# Antibody variants against the copper chaperone CopZ

CopZ is a small chaperone that carries copper ions within bacterial cells. The target here was CopZ from Kribbella, or possibly one domain of it.

Target sequence: MNTQTFRVLGMTCVHCVDFVSAELERLPGITSVEVDLPAGSVTLTSTHHLTATQIRSAVEEAGYDLPAPTD

The binder was an antibody Fv, with this starting sequence: VH: EVQLVESGGGLVKPGGSLRLSCAASGFTFSSYYMHWVRQTPEKRLEWVATILRNGLNKYFPDSVKGRFTISRDNAKNSLYLQMNSLRAEDTAVYYCARDNIDRDGTGVSGMDVWGQGTTVTVSS VL: DIVMTQTPLSLSVTPGQPASISCKSSQRLLEGNGKTYFNWYLQKPGQSPQLLIYYVSKRLSGVPDRFSGSGSGTDFTLKISRVEAEDVGVYYCMQDVLLPYTFGGGTKVEIK

Co-folded model of the target and the binder:
Amino acid sequence: MNTQTFRVLGMTCVHCVDFVSAELERLPGITSVEVDLPAGSVTLTSTHHLTATQIRSAVEEAGYDLPAPTD
Amino acid sequence: EVQLVESGGGLVKPGGSLRLSCAASGFTFSSYYMHWVRQTPEKRLEWVATILRNGLNKYFPDSVKGRFTISRDNAKNSLYLQMNSLRAEDTAVYYCARDNIDRDGTGVSGMDVWGQGTTVTVSS
Amino acid sequence: DIVMTQTPLSLSVTPGQPASISCKSSQRLLEGNGKTYFNWYLQKPGQSPQLLIYYVSKRLSGVPDRFSGSGSGTDFTLKISRVEAEDVGVYYCMQDVLLPYTFGGGTKVEIK
Repeated sequence: MNTQTFRVLGMTCVHCVDFVSAELERLPGITSVEVDLPAGSVTLTSTHHLTATQIRSAVEEAGYDLPAPTD
Repeated sequence: EVQLVESGGGLVKPGGSLRLSCAASGFTFSSYYMHWVRQTPEKRLEWVATILRNGLNKYFPDSVKGRFTISRDNAKNSLYLQMNSLRAEDTAVYYCARDNIDRDGTGVSGMDVWGQGTTVTVSS
Repeated sequence: DIVMTQTPLSLSVTPGQPASISCKSSQRLLEGNGKTYFNWYLQKPGQSPQLLIYYVSKRLSGVPDRFSGSGSGTDFTLKISRVEAEDVGVYYCMQDVLLPYTFGGGTKVEIK
């Protein structure tokens, strides 16, 4: 069981949560998606580690962005 | 026939608890957001809670946050509202409602099916 | 919280005449995805609320075309071009752009 947390930019309402969650749920091995809407953070639970590229592609397909890497 | 049926309302004293149920039929329950909305004796409508399809994403107004919890059992086509620490101002008719999923922007958005409501009265 | 203010509070209409209901929000109803999640509901006497209009102006299937919604920003309007006896009830606007979701106070429409 793997847990990964990241921020998604531009989520302001429950509709945004549904769009982002739907695309993330298509990724292989996803068991749950939990969104803290005030914080703009998403927590994935999965059977195996997902790459940053997989996560970014899914979020962008939903119409949203991840913050730029700090480094 | 698409249908939602609420139950569990009744008379309770302030500080008490009630659990409301909503039975869904005639549609794929697990594909819909669910809401609880209440109507006060003054006929005002107030949003009470929302739960997303996976049962993990839940949202509440400050007026009930910490006192009410929402849950769903997709296998039983059932939605629940656990109400604790009830107050006189919680007196209302409580409706469950489904919200339509519009992933591609071409469908309906809004509470297109409501139950008939169940009455909660909080009084000494 | 977004306050939704409806006017008038009640409306008495001769059958066949038009009716107009205003709903004003305390802040602009804009969502980042370009959609305005603003709805109109009707509660007929003795019934649960029913959805009439979503996305400001789109009629739910089965809603007569005498109902029209319009507006943007903070100002929204529901119009009934010719009121019929079946249109009697309380009309509520609602926003689900920003939590907490909020309803207007209602407008009662009666036939005189």

The site centred on the CopZ helix bearing V14, H15, D18, F19, A22 and E25. Around it lay the loop residues T12 and C13, a strand from S32 to V35, and L37 and A62.

All structures and binding outcomes described here were computed, and none came from an assay. Antibody residues are labelled VH or VL and numbered sequentially along each chain; unlabelled residues belong to CopZ.

## CDR-L1 and the F19 edge

The first design combined VL E31S with VL N33R and was predicted to strengthen binding. VL E31 had hydrogen-bonded to T12 and rested against C13, and the serine kept neither contact. However, where VL N33 had only grazed F19 and Y64, arginine lay against F19 and hydrogen-bonded to the A62 backbone. Its longer reach may have outweighed the loss, although the changes were not tested separately. Both entered the working design.

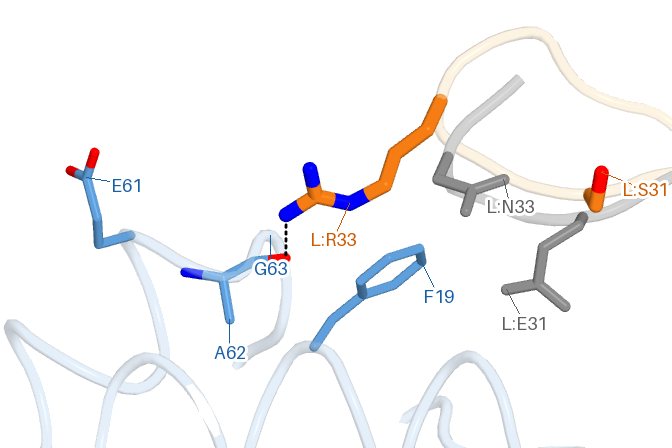
VL N33R and VL E31S near F19, E61, A62 and G63, with the old binder laid onto the new pose, old side chains gray, new ones orange and target residues blue. Dashes in these pictures mark polar contacts in a single prediction; the description keeps to bonds found in a majority of the models.

## CDR-H2 beside V14 and L37

With VH Y59L and VL D96N, the modelled interface deteriorated sharply. VH Y59 had covered V14 and L37 and hydrogen-bonded to the V35 backbone, while VL D96 had hydrogen-bonded to H15. Leucine lacks tyrosine's reach and hydroxyl, which could explain the decline, but the variant could not be placed reliably on CopZ. Neither change was kept.

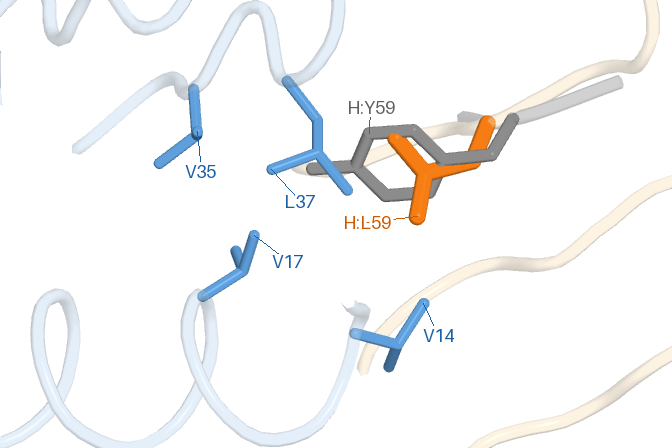
VH Y59L beside V14, V17, V35 and L37.

Pairing VH Y59N with VH S109A also made the antibody far less likely to bind, by the model, and the pair was dropped. Again no dependable pose emerged. Since VH S109 had only brushed H15, the loss of the tyrosine, common to both designs, was the likelier cause.

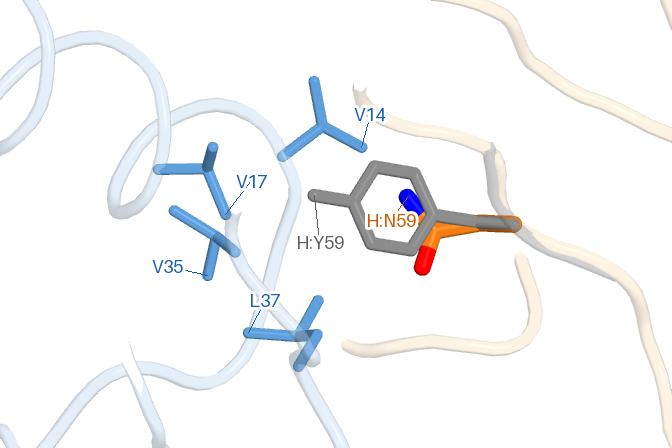
VH Y59N near V14, V17, V35 and L37, with the variant laid onto the earlier design's pose.

## CDR-H3 and CDR-L1 along the helix

VH R103Y together with VL R33S was predicted to weaken binding. VH R103 had formed a salt bridge with D18 and leaned on F19 and A22. Tyrosine cannot supply that charge, and serine is probably too short to reach F19 and A62 as VL R33 had. The new binding geometry was uncertain, and both arginines stayed.

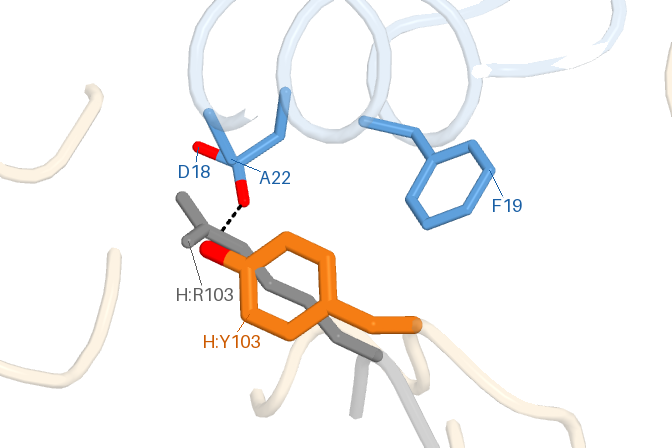
VH R103Y with D18, F19 and A22.

The next design carried VH I101L and VL R33I, and its modelled interface deteriorated. VH I101 had touched V14, H15 and D18, whereas the differently branched leucine missed V14. VL I33 met F19 and Y64 but could not hydrogen-bond to A62 through its side chain. Either loss may have mattered, and the working design stood.

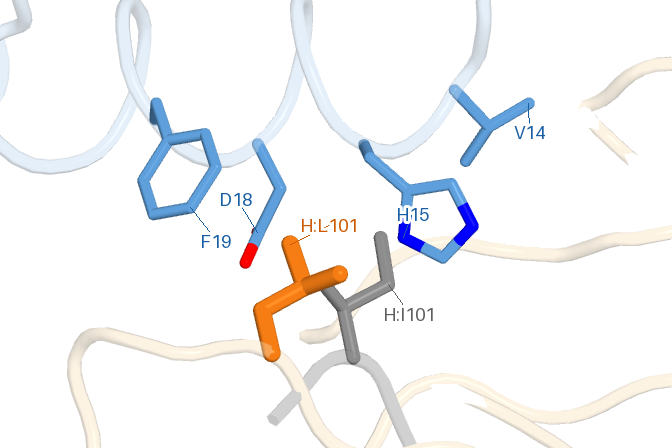
VH I101L among V14, H15, D18 and F19.

## The VH loops and CDR-L3 around V14 and D18

The single change VH L52D was predicted to strengthen binding greatly. Leucine had lain against V14 and V17, yet aspartate made no lasting target contact, so the local contacts did not explain the gain. Elsewhere, VH R103 left F19 and added a salt bridge to E25, suggesting an indirect effect on how the loops sat. The working design took up VH D52.

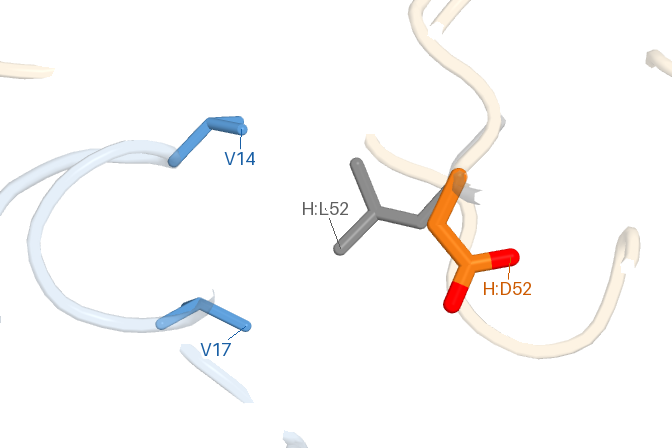
VH L52D near V14 and V17.

A design with VH R103K and VH S109M was less likely to bind, by the model. Arginine had bridged D18 and E25 and touched A22, but neither new residue held any steady contact with CopZ. VH Y33 also lost its hydrogen bond to D18. Lysine preserves charge, so arginine's broad, hydrogen-bonding guanidinium group may have mattered, though the methionine could have contributed. Both changes were discarded.

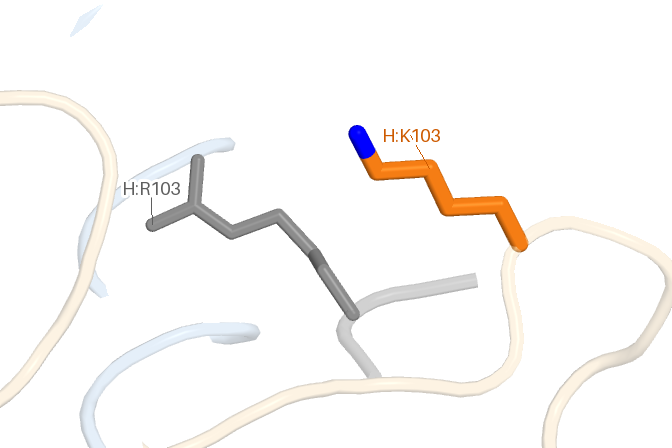
VH R103K, with the old binder laid onto the new pose and no target residue close enough to draw.

When VH I101S was made alone, the modelled interface deteriorated severely. Serine hydrogen-bonded to D18 but gave up isoleucine's packing against V14, H15 and D18, and other binder residues lost contacts with T12, E34 and V35. A small polar group apparently could not replace nonpolar bulk at the centre of the site. Isoleucine was retained.

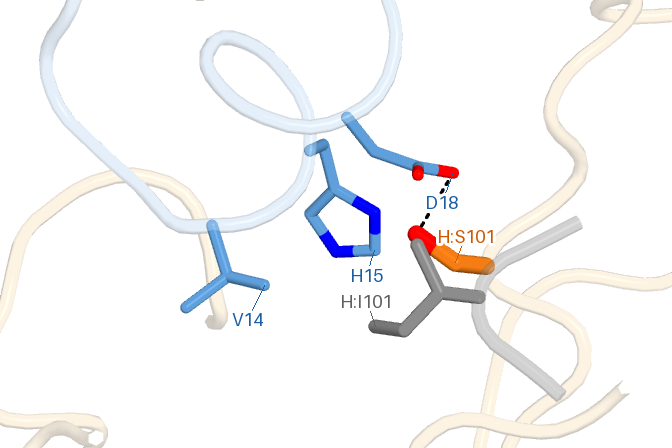
VH I101S beside V14, H15 and D18.

Combining VH Y33H with VL L99I was predicted to weaken binding greatly. VH Y33 had packed against V14 and D18 and hydrogen-bonded to the latter. VL L99 had touched L37 and shared a backbone hydrogen bond with T12. A shorter ring or a β-branched side chain might have disturbed these contacts, but no trustworthy pose was available to show it. Neither change went forward.

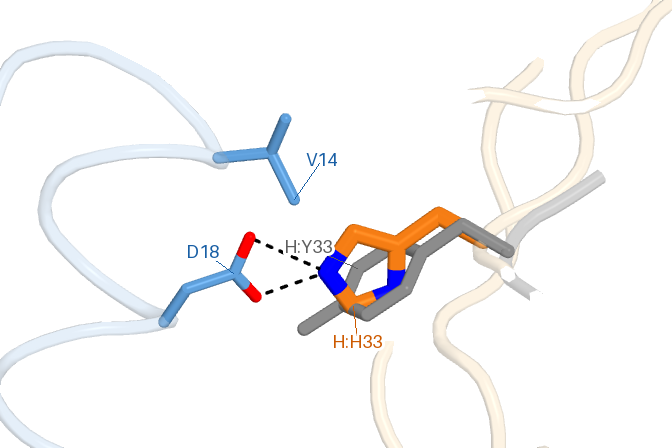
VH Y33H with V14 and D18.

With VH I101M and VL V97W, the modelled interface improved. Flexible methionine gave up the D18 contact but kept both H15 and V14, unlike leucine or serine at this position. Tryptophan packed against C13, whereas the backbone of VL V97 had hydrogen-bonded to T12. Nearby, VL L99 reached V14 and the VL D96 backbone bonded to H15, while CDR-H2 lost some contacts with E34 and V35. A closer fit at the start of the helix may have compensated. Both changes joined the working design, their separate contributions unknown.

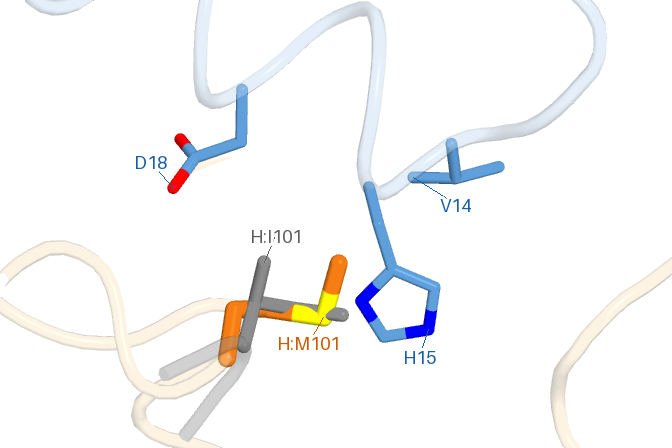
VH I101M near V14, H15 and D18.

VH D102V and VH R103H together left the antibody much less likely to bind, by the model. VH D102 had merely skimmed F19, and valine made no stable contact. Histidine touched F19 but lost arginine's contact with A22 and its salt bridges to D18 and E25, plausibly the main cost. The pair was set aside.

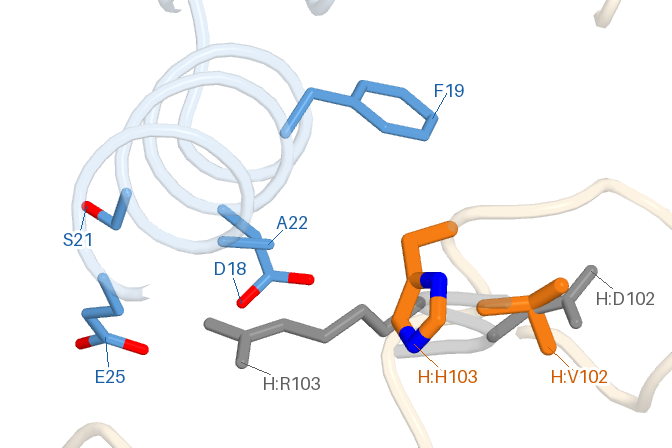
VH R103H and VH D102V with D18, F19, S21, A22 and E25.

## The C13, F19 and D18 flanks

Introducing VL R33K and VL W97L left predicted binding about the same. Lysine preserved the F19 contact and the hydrogen bond to A62, and also touched Y64. Leucine only grazed C13 and H15. Either both changes were tolerated or their effects offset each other, and the working design remained as it was.

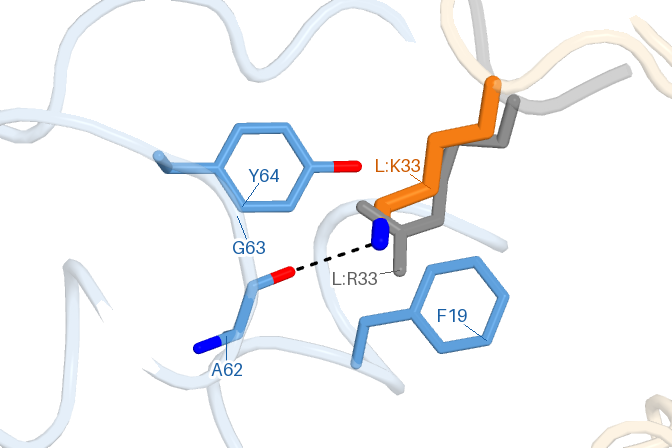
VL R33K beside F19, A62, G63 and Y64.

On its own, VH R53Y was predicted to weaken binding. Tyrosine still lay against D18, but the salt bridge was gone. This acidic residue seemed to favor a charged partner over simple packing, and VH R53 was kept.

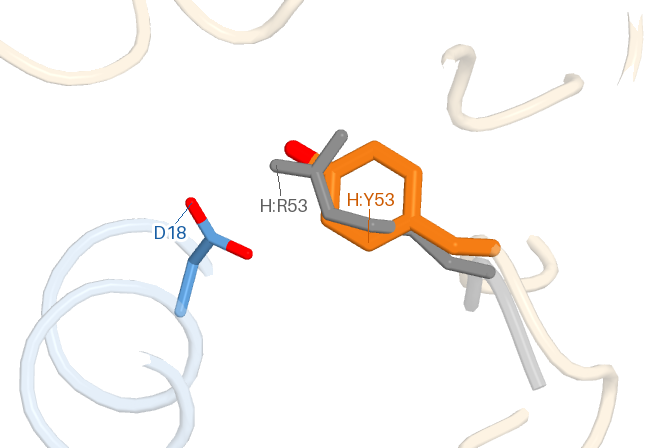
VH R53Y next to D18.

After the changes VH Y33R and VL R33H, the modelled interface deteriorated sharply. The new VH R33 touched V14 and formed a salt bridge with D18, but VH R53 switched from D18 to E25, and VH M101 lost V14 and H15. VL H33 kept F19 and hydrogen-bonded to Y64 instead of A62. Another arginine may have crowded the region around D18, although the histidine could have shared the blame. Neither change was adopted.

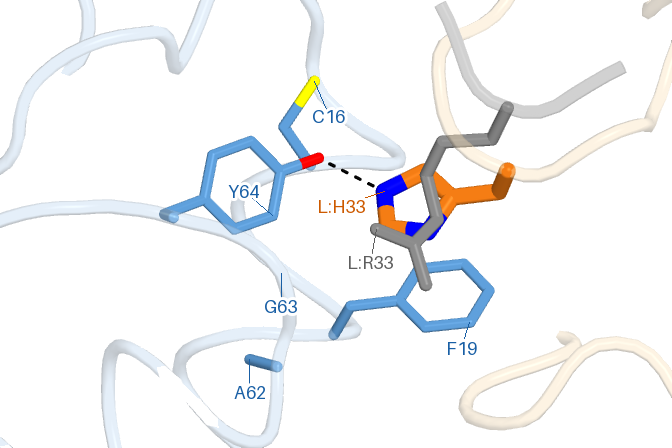
VL R33H among C16, F19, A62, G63 and Y64.

The design carrying VL G32I was more likely to bind, by the model. Glycine had made no persistent contact, and isoleucine only brushed C13 and F19. Such light contact hardly explained the gain; the branched residue may also have restricted a flexible loop. The change was kept.

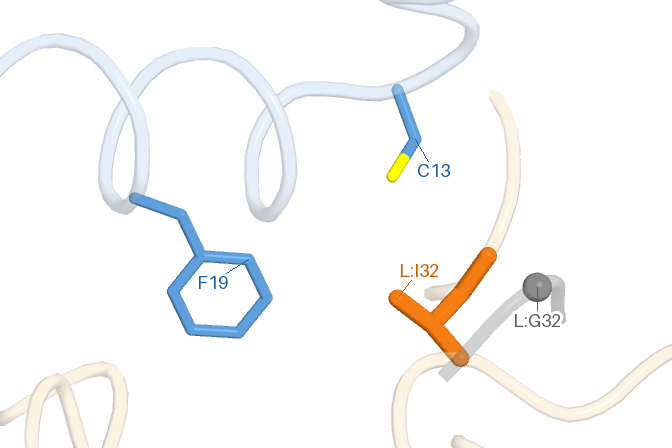
VL G32I near C13 and F19, with the old binder laid onto the new pose.

## The whole interface

The best design overall carried VH L52D and VH I101M, together with VL E31S, VL G32I, VL N33R and VL V97W. By the model, it was far more likely to bind than the starting antibody.

Its sequence: VH: EVQLVESGGGLVKPGGSLRLSCAASGFTFSSYYMHWVRQTPEKRLEWVATIDRNGLNKYFPDSVKGRFTISRDNAKNSLYLQMNSLRAEDTAVYYCARDNMDRDGTGVSGMDVWGQGTTVTVSS VL: DIVMTQTPLSLSVTPGQPASISCKSSQRLLSIRGKTYFNWYLQKPGQSPQLLIYYVSKRLSGVPDRFSGSGSGTDFTLKISRVEAEDVGVYYCMQDWLLPYTFGGGTKVEIK

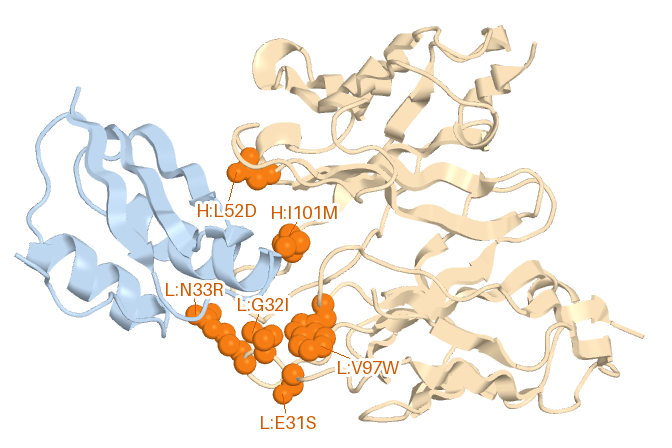
The final complex, with CopZ pale blue, the binder pale orange and side chains that differ from the start shown as orange spheres.

The predictions favored nonpolar cover for V14 and H15, surrounded by well-placed polar groups. VH 101 suited methionine or isoleucine, which reached both residues. Tyrosines at VH 33 and VH 59 packed around V14 alongside VL L99, while VL Y37 and VL D96 met H15 and VH N57 hydrogen-bonded to the strand backbone. The acidic D18 and E25 were best served by arginines at VH 53 and VH 103.

At the edges, the model preferred a long, basic side chain at VL 33, able to lie on F19 and reach the A62 backbone, although that position was never changed alone. It also favored isoleucine over glycine at VL 32 and, strongly, aspartate over leucine at VH 52, despite little or no direct contact.

The predictions argued against a small polar residue at VH 101 and against trading the VH R53 salt bridge for aromatic packing. On the evidence of paired changes, they also discouraged replacing VH Y33, VH Y59 or VH R103, even with a residue that kept the charge or offered a new salt bridge.